# Substitutions in a nanobody against ribosomal protein bS6

The target is small ribosomal subunit protein bS6 from a candidate division WOR-3 bacterium.

Target sequence: MKKYELAVIIDGNLNEESVNKIRQELTENLTGYGATVTETKIERRAFAYPIRKQREGTYLFINFYAPPTTPENLRRDLLHREELLRIAIFRLPEKNAAQTNENEKTTSVPSV

Starting nanobody, numbered sequentially along the chain: EVQLVESGGGLVQAGGSLRLSCVASGIISPNSQLAWYRQPPGNERDWVATIYRGNAVYADSVKGRFTVSRDNAKNTLYLQMNSLEPEDTATYYCWDVVNDIWGQGTLVTVSS

Computed backbone of the complex, before any changes:
Amino acid sequence: MKKYELAVIIDGNLNEESVNKIRQELTENLTGYGATVTETKIERRAFAYPIRKQREGTYLFINFYAPPTTPENLRRDLLHREELLRIAIFRLPEKNAAQTNENEKTTSVPSV
Amino acid sequence: EVQLVESGGGLVQAGGSLRLSCVASGIISPNSQLAWYRQPPGNERDWVATIYRGNAVYADSVKGRFTVSRDNAKNTLYLQMNSLEPEDTATYYCWDVVNDIWGQGTLVTVSS
């Protein structure tokens, strides 16, 4: 199981009810892959440049734990959704990335 | 319509234990993810733990101290909290992740 964040930009013309329905559908899809959803967040944001002639849209972030095969399968399924303007999946670092660097400098030579 | 009701909160001394319950008023799908969140006073809600089909995932801050479990026959989600610290003081909520249903919360206060 690895930690991931799904980030999607939802068509800015969709209302709050449609955005919430998309959130439910995506969490249901993730559940079907055996993912454990830990957080969801919805934010309205302006774009730095227009996307499909839209100047703002709704960002949906979903944090989850899943098998490493999940991002590829999820991306494939989400490409069919026309209401999603952008789709990104990030593998999140485990908490010890900074700790690993400090440990390597401090304890990377066990004799020290 | 499913409603979630938390109970079991209260005042406990640091190092103590407390068990929270979350009872659903309707049938929860065996494929539903159920989660615990907490909101410390004056802060945002933080994810605590999620359970799906008997598999549990925990926030790093509670690993080894908290245990989530589920009794499908009673439609009840439990959170066993051990080795409580003052930083665990919060209102605890249960969350049906897929259906986006929240309980009303139960207050836990951990005194030093």

All structures here are computed, so every effect on binding is a prediction rather than a measurement.

1. V98T+D100L changes two CDR3 residues of the starting design. V98 packs against target E28 and hydrogen-bonds through its backbone to target R23, while D100 lies against that arginine in a salt bridge. The pair is predicted to impair binding severely, and the variant has no reliable placement. Leucine cannot pair with a charge and threonine makes a greasy contact more polar, so either could be responsible.

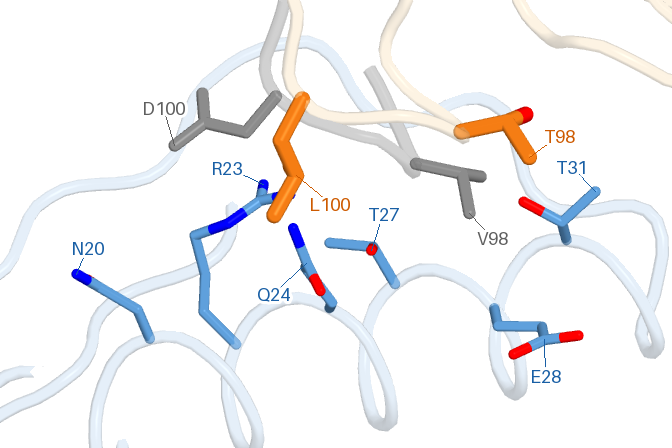
V98T+D100L overlaid on the earlier pose near target R23 and E28, with old side chains gray, new ones orange and target residues blue. The close-ups each come from a single predicted structure, whose polar contacts are dashed; the text follows the consensus of the predictions, so the two can differ.

2. T50V+D100G is also made on the starting design, still the best design so far. T50, in CDR2, rests on target T36 and hydrogen-bonds to the backbone of target V37, and D100 pairs with target R23. Together they are predicted to impair binding greatly, leaving the pose uncertain. Valine keeps threonine's shape without its hydroxyl and glycine has no side chain, so two polar interactions are removed at once.

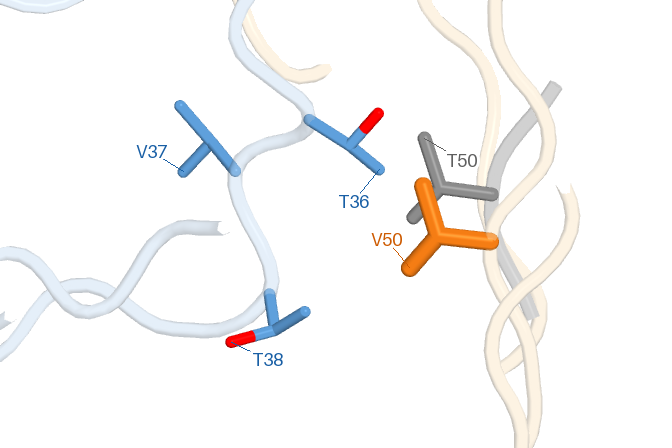
T50V beside target T36, V37 and T38.

3. V97F+V98L replaces the two CDR3 valines whose backbones bond to target R23. Their side chains touch target V37 and E28, respectively. The substitutions are predicted to impair binding sharply, and no dependable complex emerges. Both are larger and may push the loop away from the arginine.

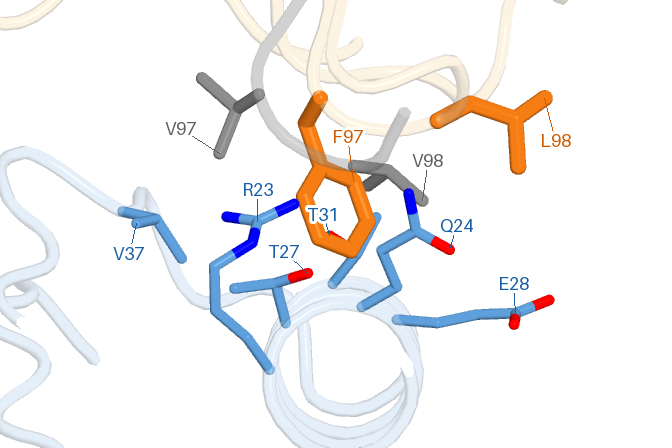
V97F+V98L on the earlier pose, with target R23, E28 and V37.

4. Y52R+V97P alters the CDR2 tyrosine that leans on target T31 and the valine that contacts target R23 and V37. This is predicted to impair binding, with no convincing pose. Arginine brings charge to an uncharged patch, and proline constrains a backbone used for hydrogen bonding; either might hurt.

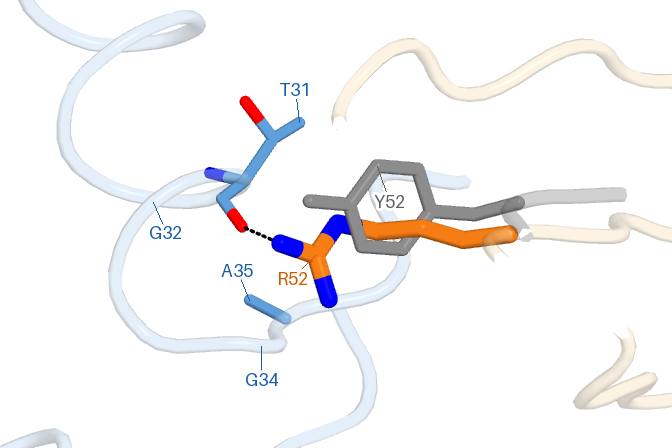
Y52R near target T31, G32, G34 and A35.

5. W95Y+V98Y puts tyrosine in place of CDR3 W95, which lies on target T38, and of V98, next to target R23 and E28. The two are predicted to impair binding badly, and the docking becomes uncertain. The smaller ring at 95 may cover less surface, or the added bulk at 98 may not fit.

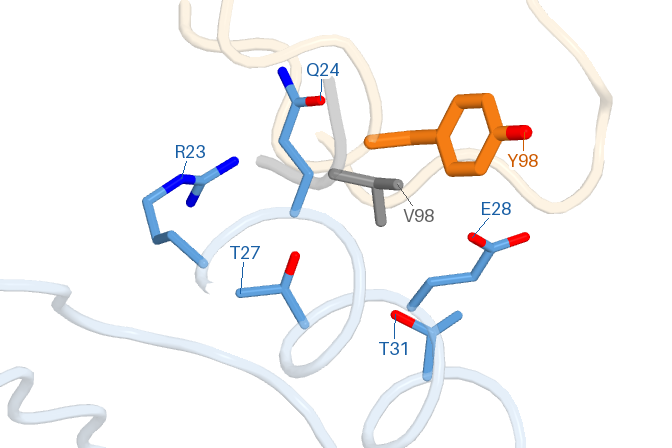
V98Y superposed on the earlier pose, beside target R23, T27 and E28.

6. V98W changes only the valine that meets R23 and E28 on the target helix. On its own it is predicted to impair binding severely, with no trustworthy placement. An indole is probably too large here. Since every variant altered at 98 has lost ground, including those with small side chains, the position may need valine's nonpolar character as well as its size.

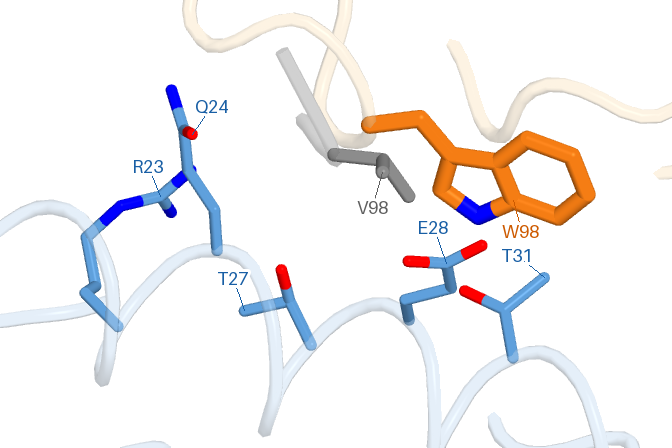
V98W placed on the earlier pose, among target R23, Q24, T27 and E28.

7. T50L replaces the threonine that touches target T36 and bonds to the backbone of target V37. It is predicted to impair binding greatly, and the model settles on no clear pose. As with valine in trial 2, the hydroxyl is gone, which suggests that this target strand needs a polar partner more than extra hydrophobic surface.

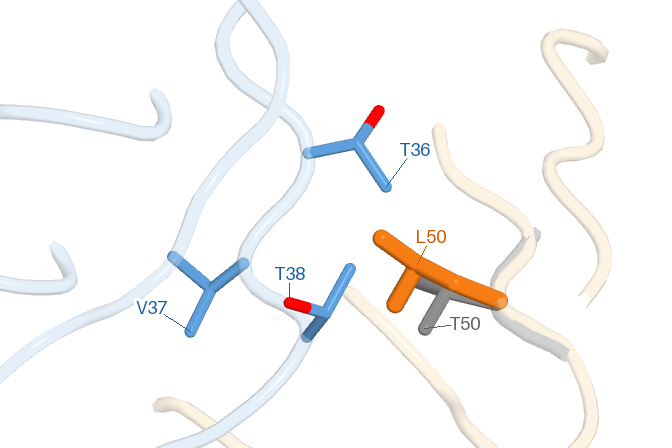
T50L on the earlier pose, facing target T36, V37 and T38.

8. Y52V+V97A shrinks the side chains resting on target T31 and V37, respectively. The combination is predicted to impair binding, and its orientation is unresolved. Lost packing is a plausible cause, though it cannot be assigned to one site.

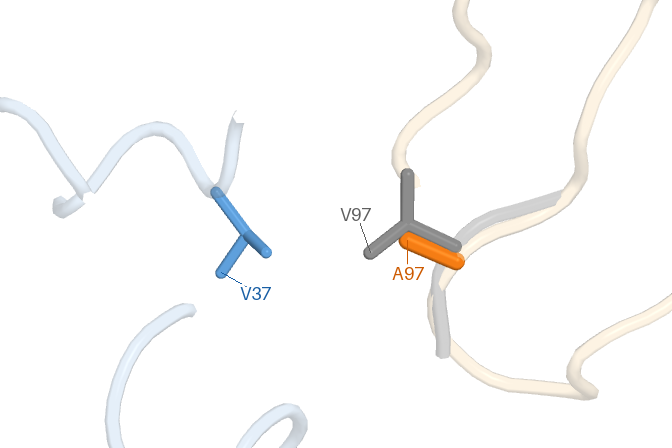
V97A overlaid on the earlier pose, next to target V37.

9. N99L changes a CDR3 asparagine that only grazes target R23 and Q24. This substitution is predicted to impair binding sharply, leaving no credible pose. Such faint contacts do not explain the loss; leucine may disturb the loop's shape or sit poorly in polar surroundings.

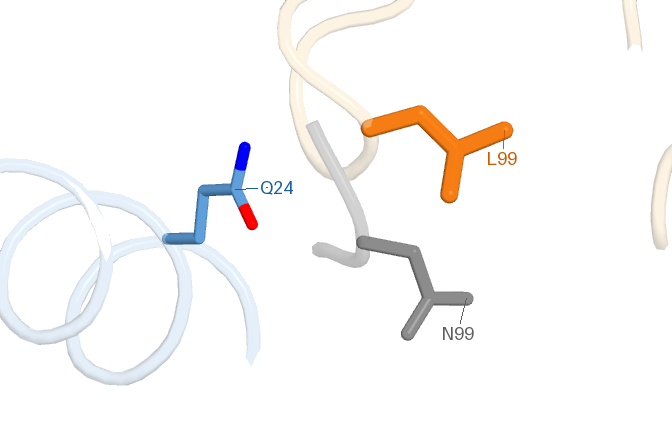
N99L near target Q24.

10. V57N+V98D swaps two valines for polar residues. V57, in CDR2, lies against target T36 and Y65, and V98 contacts target R23 and E28. The pair is predicted to impair binding heavily, with the complex poorly defined. Aspartate could be repelled by target E28, and asparagine gives up a nonpolar contact with the target tyrosine.

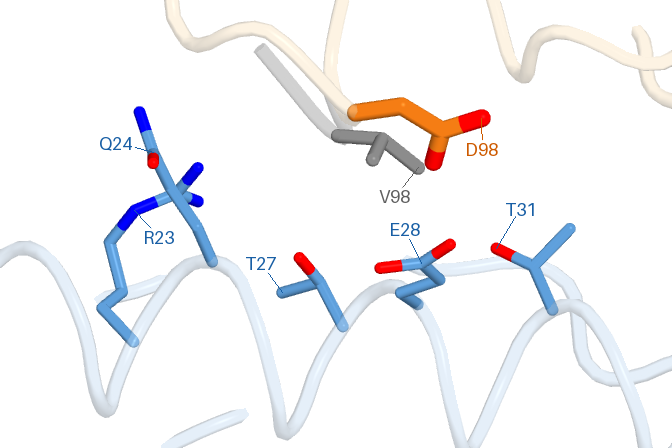
V98D on the earlier pose, near target R23, Q24 and E28.

11. N31D+T50P combines a change in CDR1, where N31 brushes target T31, with one at the threonine that contacts target T36 and V37. Together they are predicted to impair binding severely, and no firm pose results. Proline also lacks the hydroxyl and tends to distort a strand, although the new charge at 31 may contribute.

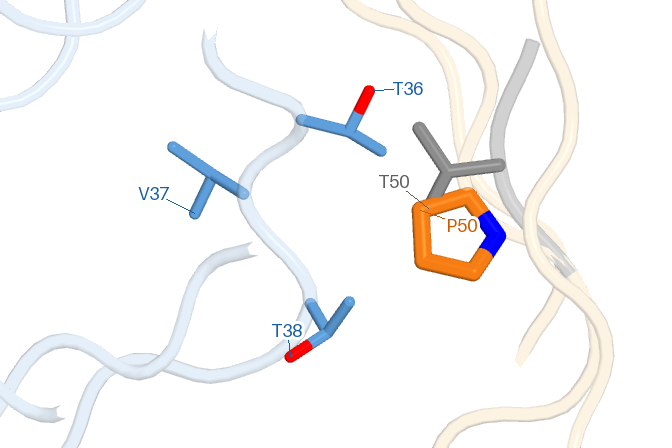
T50P superposed on the earlier pose, by target T36, V37 and T38.

12. A56L+N99S involves two peripheral residues. A56, in CDR2, has no consistent contact with the target, and N99 just reaches target R23 and Q24. The substitutions are predicted to impair binding greatly, without a reliable docking. The contacts offer no explanation, and either change could be at fault.

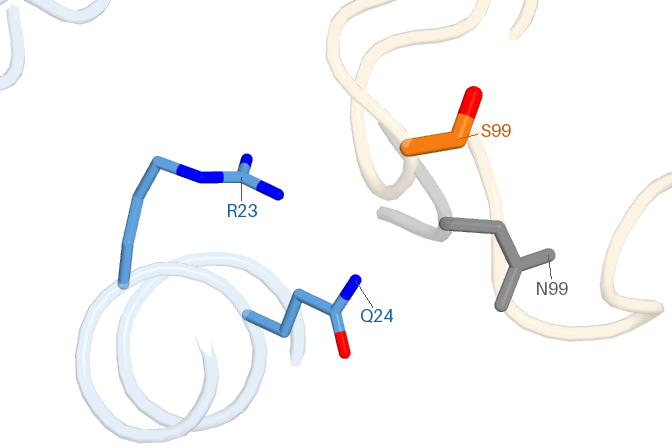
N99S beside target R23 and Q24.

13. V97T+D100G alters the valine that contacts target R23 and V37 and the aspartate paired with that arginine. This is predicted to impair binding by a wide margin, and the pose is indeterminate. A hydroxyl may be unwelcome against the target valine, while glycine removes the charge and could loosen CDR3.

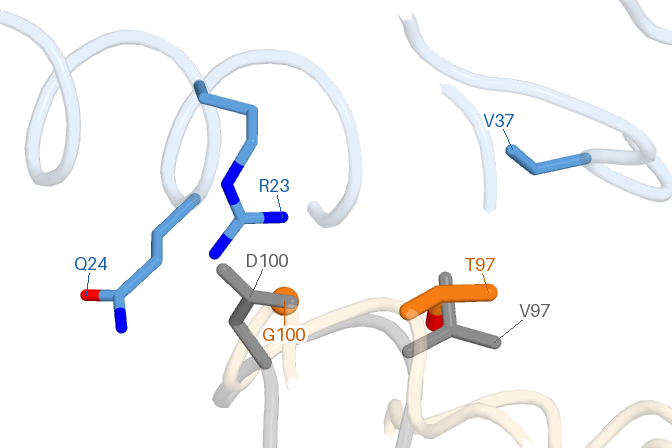
V97T+D100G with target R23, Q24 and V37.

14. D100S changes only the aspartate that lies against target R23 and forms the salt bridge. It is predicted to impair binding. S100 makes only glancing contact with target N20 and R23, and the nanobody shifts. Its framework W47 leaves target Y65 and gains target E39, while its Y52 reaches target G34. The aspartate probably helps hold the starting orientation, consistent with the leucine and glycine variants.

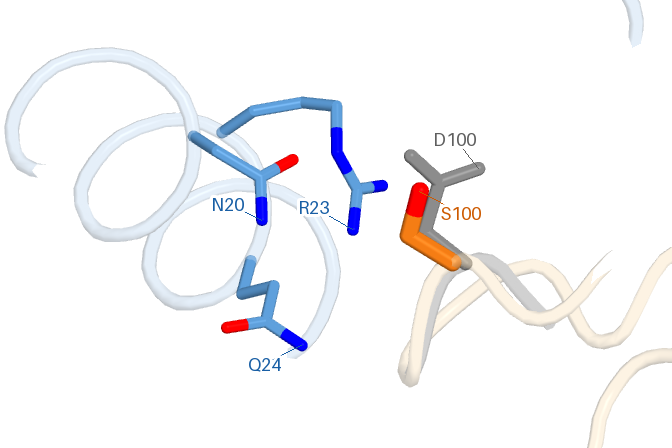
D100S near target N20, R23 and Q24.

15. Y52P+N99S, again made on the starting design, replaces the tyrosine on target T31 and the asparagine that skims target R23 and Q24. The pair is predicted to improve binding greatly and becomes the best design so far. P52 packs against target T36, S99 hardly reaches target R23, and the pose moves. Nanobody S29 now hydrogen-bonds to target E28, the backbone of nanobody N31 bonds to target T31, and nanobody K63 touches target Q99. Nanobody Q33 loses its bond to target T31 and its contact with target T36. The D100 salt bridge also goes, so it seems dispensable in this pose. Removing the large ring may let the nanobody seat better, but neither substitution is isolated, and both N99S and a smaller residue at 52 appeared earlier in losing pairs.

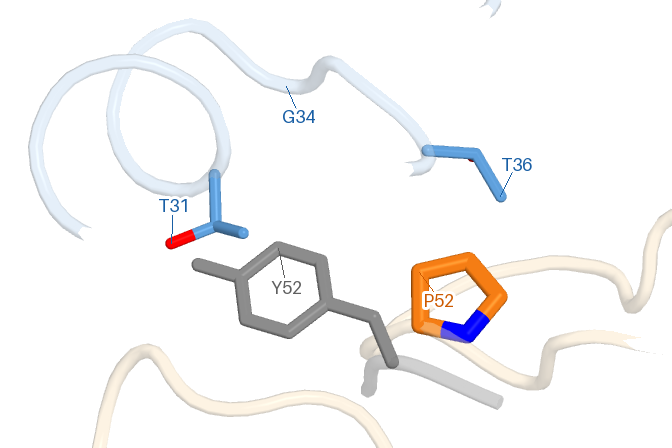
Y52P among target T31, G34 and T36.

16. Q33A is made on the design carrying Y52P+N99S. Q33, in CDR1, lies against target T31 and hydrogen-bonds to the backbones of target A35 and V37. The substitution is predicted to impair binding severely, and the model no longer places the nanobody with confidence. Alanine has neither the reach nor the amide for those bonds, which likely anchor the nanobody.

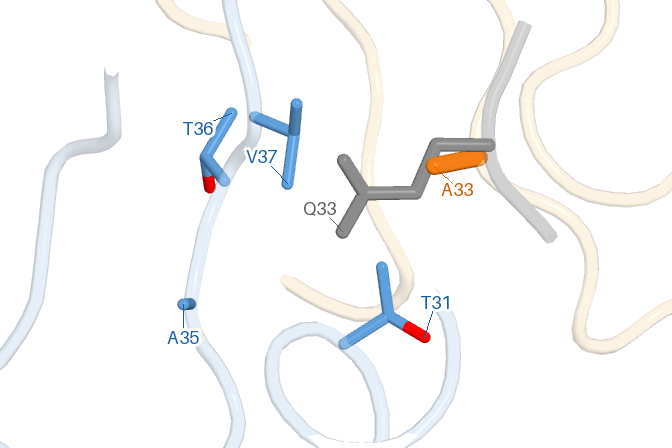
Q33A overlaid on the earlier pose, with target T31, A35, T36 and V37.

17. P52L, also made on the Y52P+N99S design, replaces the proline resting on target T36. It is predicted to improve binding and is kept. L52 packs against target T31 and G34, and the pose shifts again. Nanobody Q33 recovers its hydrogen bond to target T31 and packs against target T36 and V37, while nanobody S29 and N31 give up their bonds to the target helix. Leucine probably covers this shallow patch well while leaving Q33 room to engage.

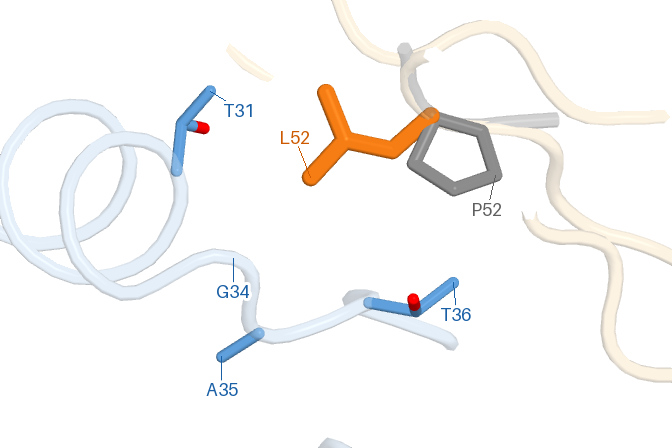
P52L beside target T31, G34, A35 and T36.

The best design overall carries Y52L+N99S. These are predicted to improve binding greatly over the start, and the modeled interface is confident, with the salt bridge between D100 and target R23 present again.

Final sequence: EVQLVESGGGLVQAGGSLRLSCVASGIISPNSQLAWYRQPPGNERDWVATILRGNAVYADSVKGRFTVSRDNAKNTLYLQMNSLEPEDTATYYCWDVVSDIWGQGTLVTVSS

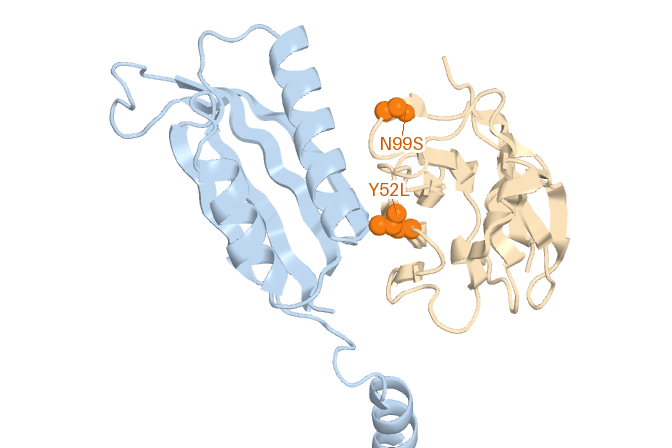
The final complex, with the target pale blue, the nanobody pale orange and the side chains that differ from the start as orange spheres.

The predictions favor a binder that offers polar side chains to the exposed backbone of target residues A35 to T38. Glutamine at nanobody position 33 and threonine at 50 have the strongest support, and framework Y37 adds a bond to the backbone of target T38. Around this core, nanobody W47 and V57 cover target Y65, W95 lies on target E39 and T40, and D60 touches target K95, though none of these is tested alone. Against target T31 and G34, the preferred residue at 52 is a medium-sized nonpolar one, with leucine ahead of proline in a direct comparison.

Along the target helix, the models favor compact valines at 97 and 98, whose backbones bond to target R23, and an aspartate at 100 to meet its charge. Serine at 99 is compatible with good predicted binding, but its own contribution is unknown. The changes to avoid are truncating Q33, removing the hydroxyl at 50, adding bulk at 98, placing leucine at 99 and removing the charge at 100.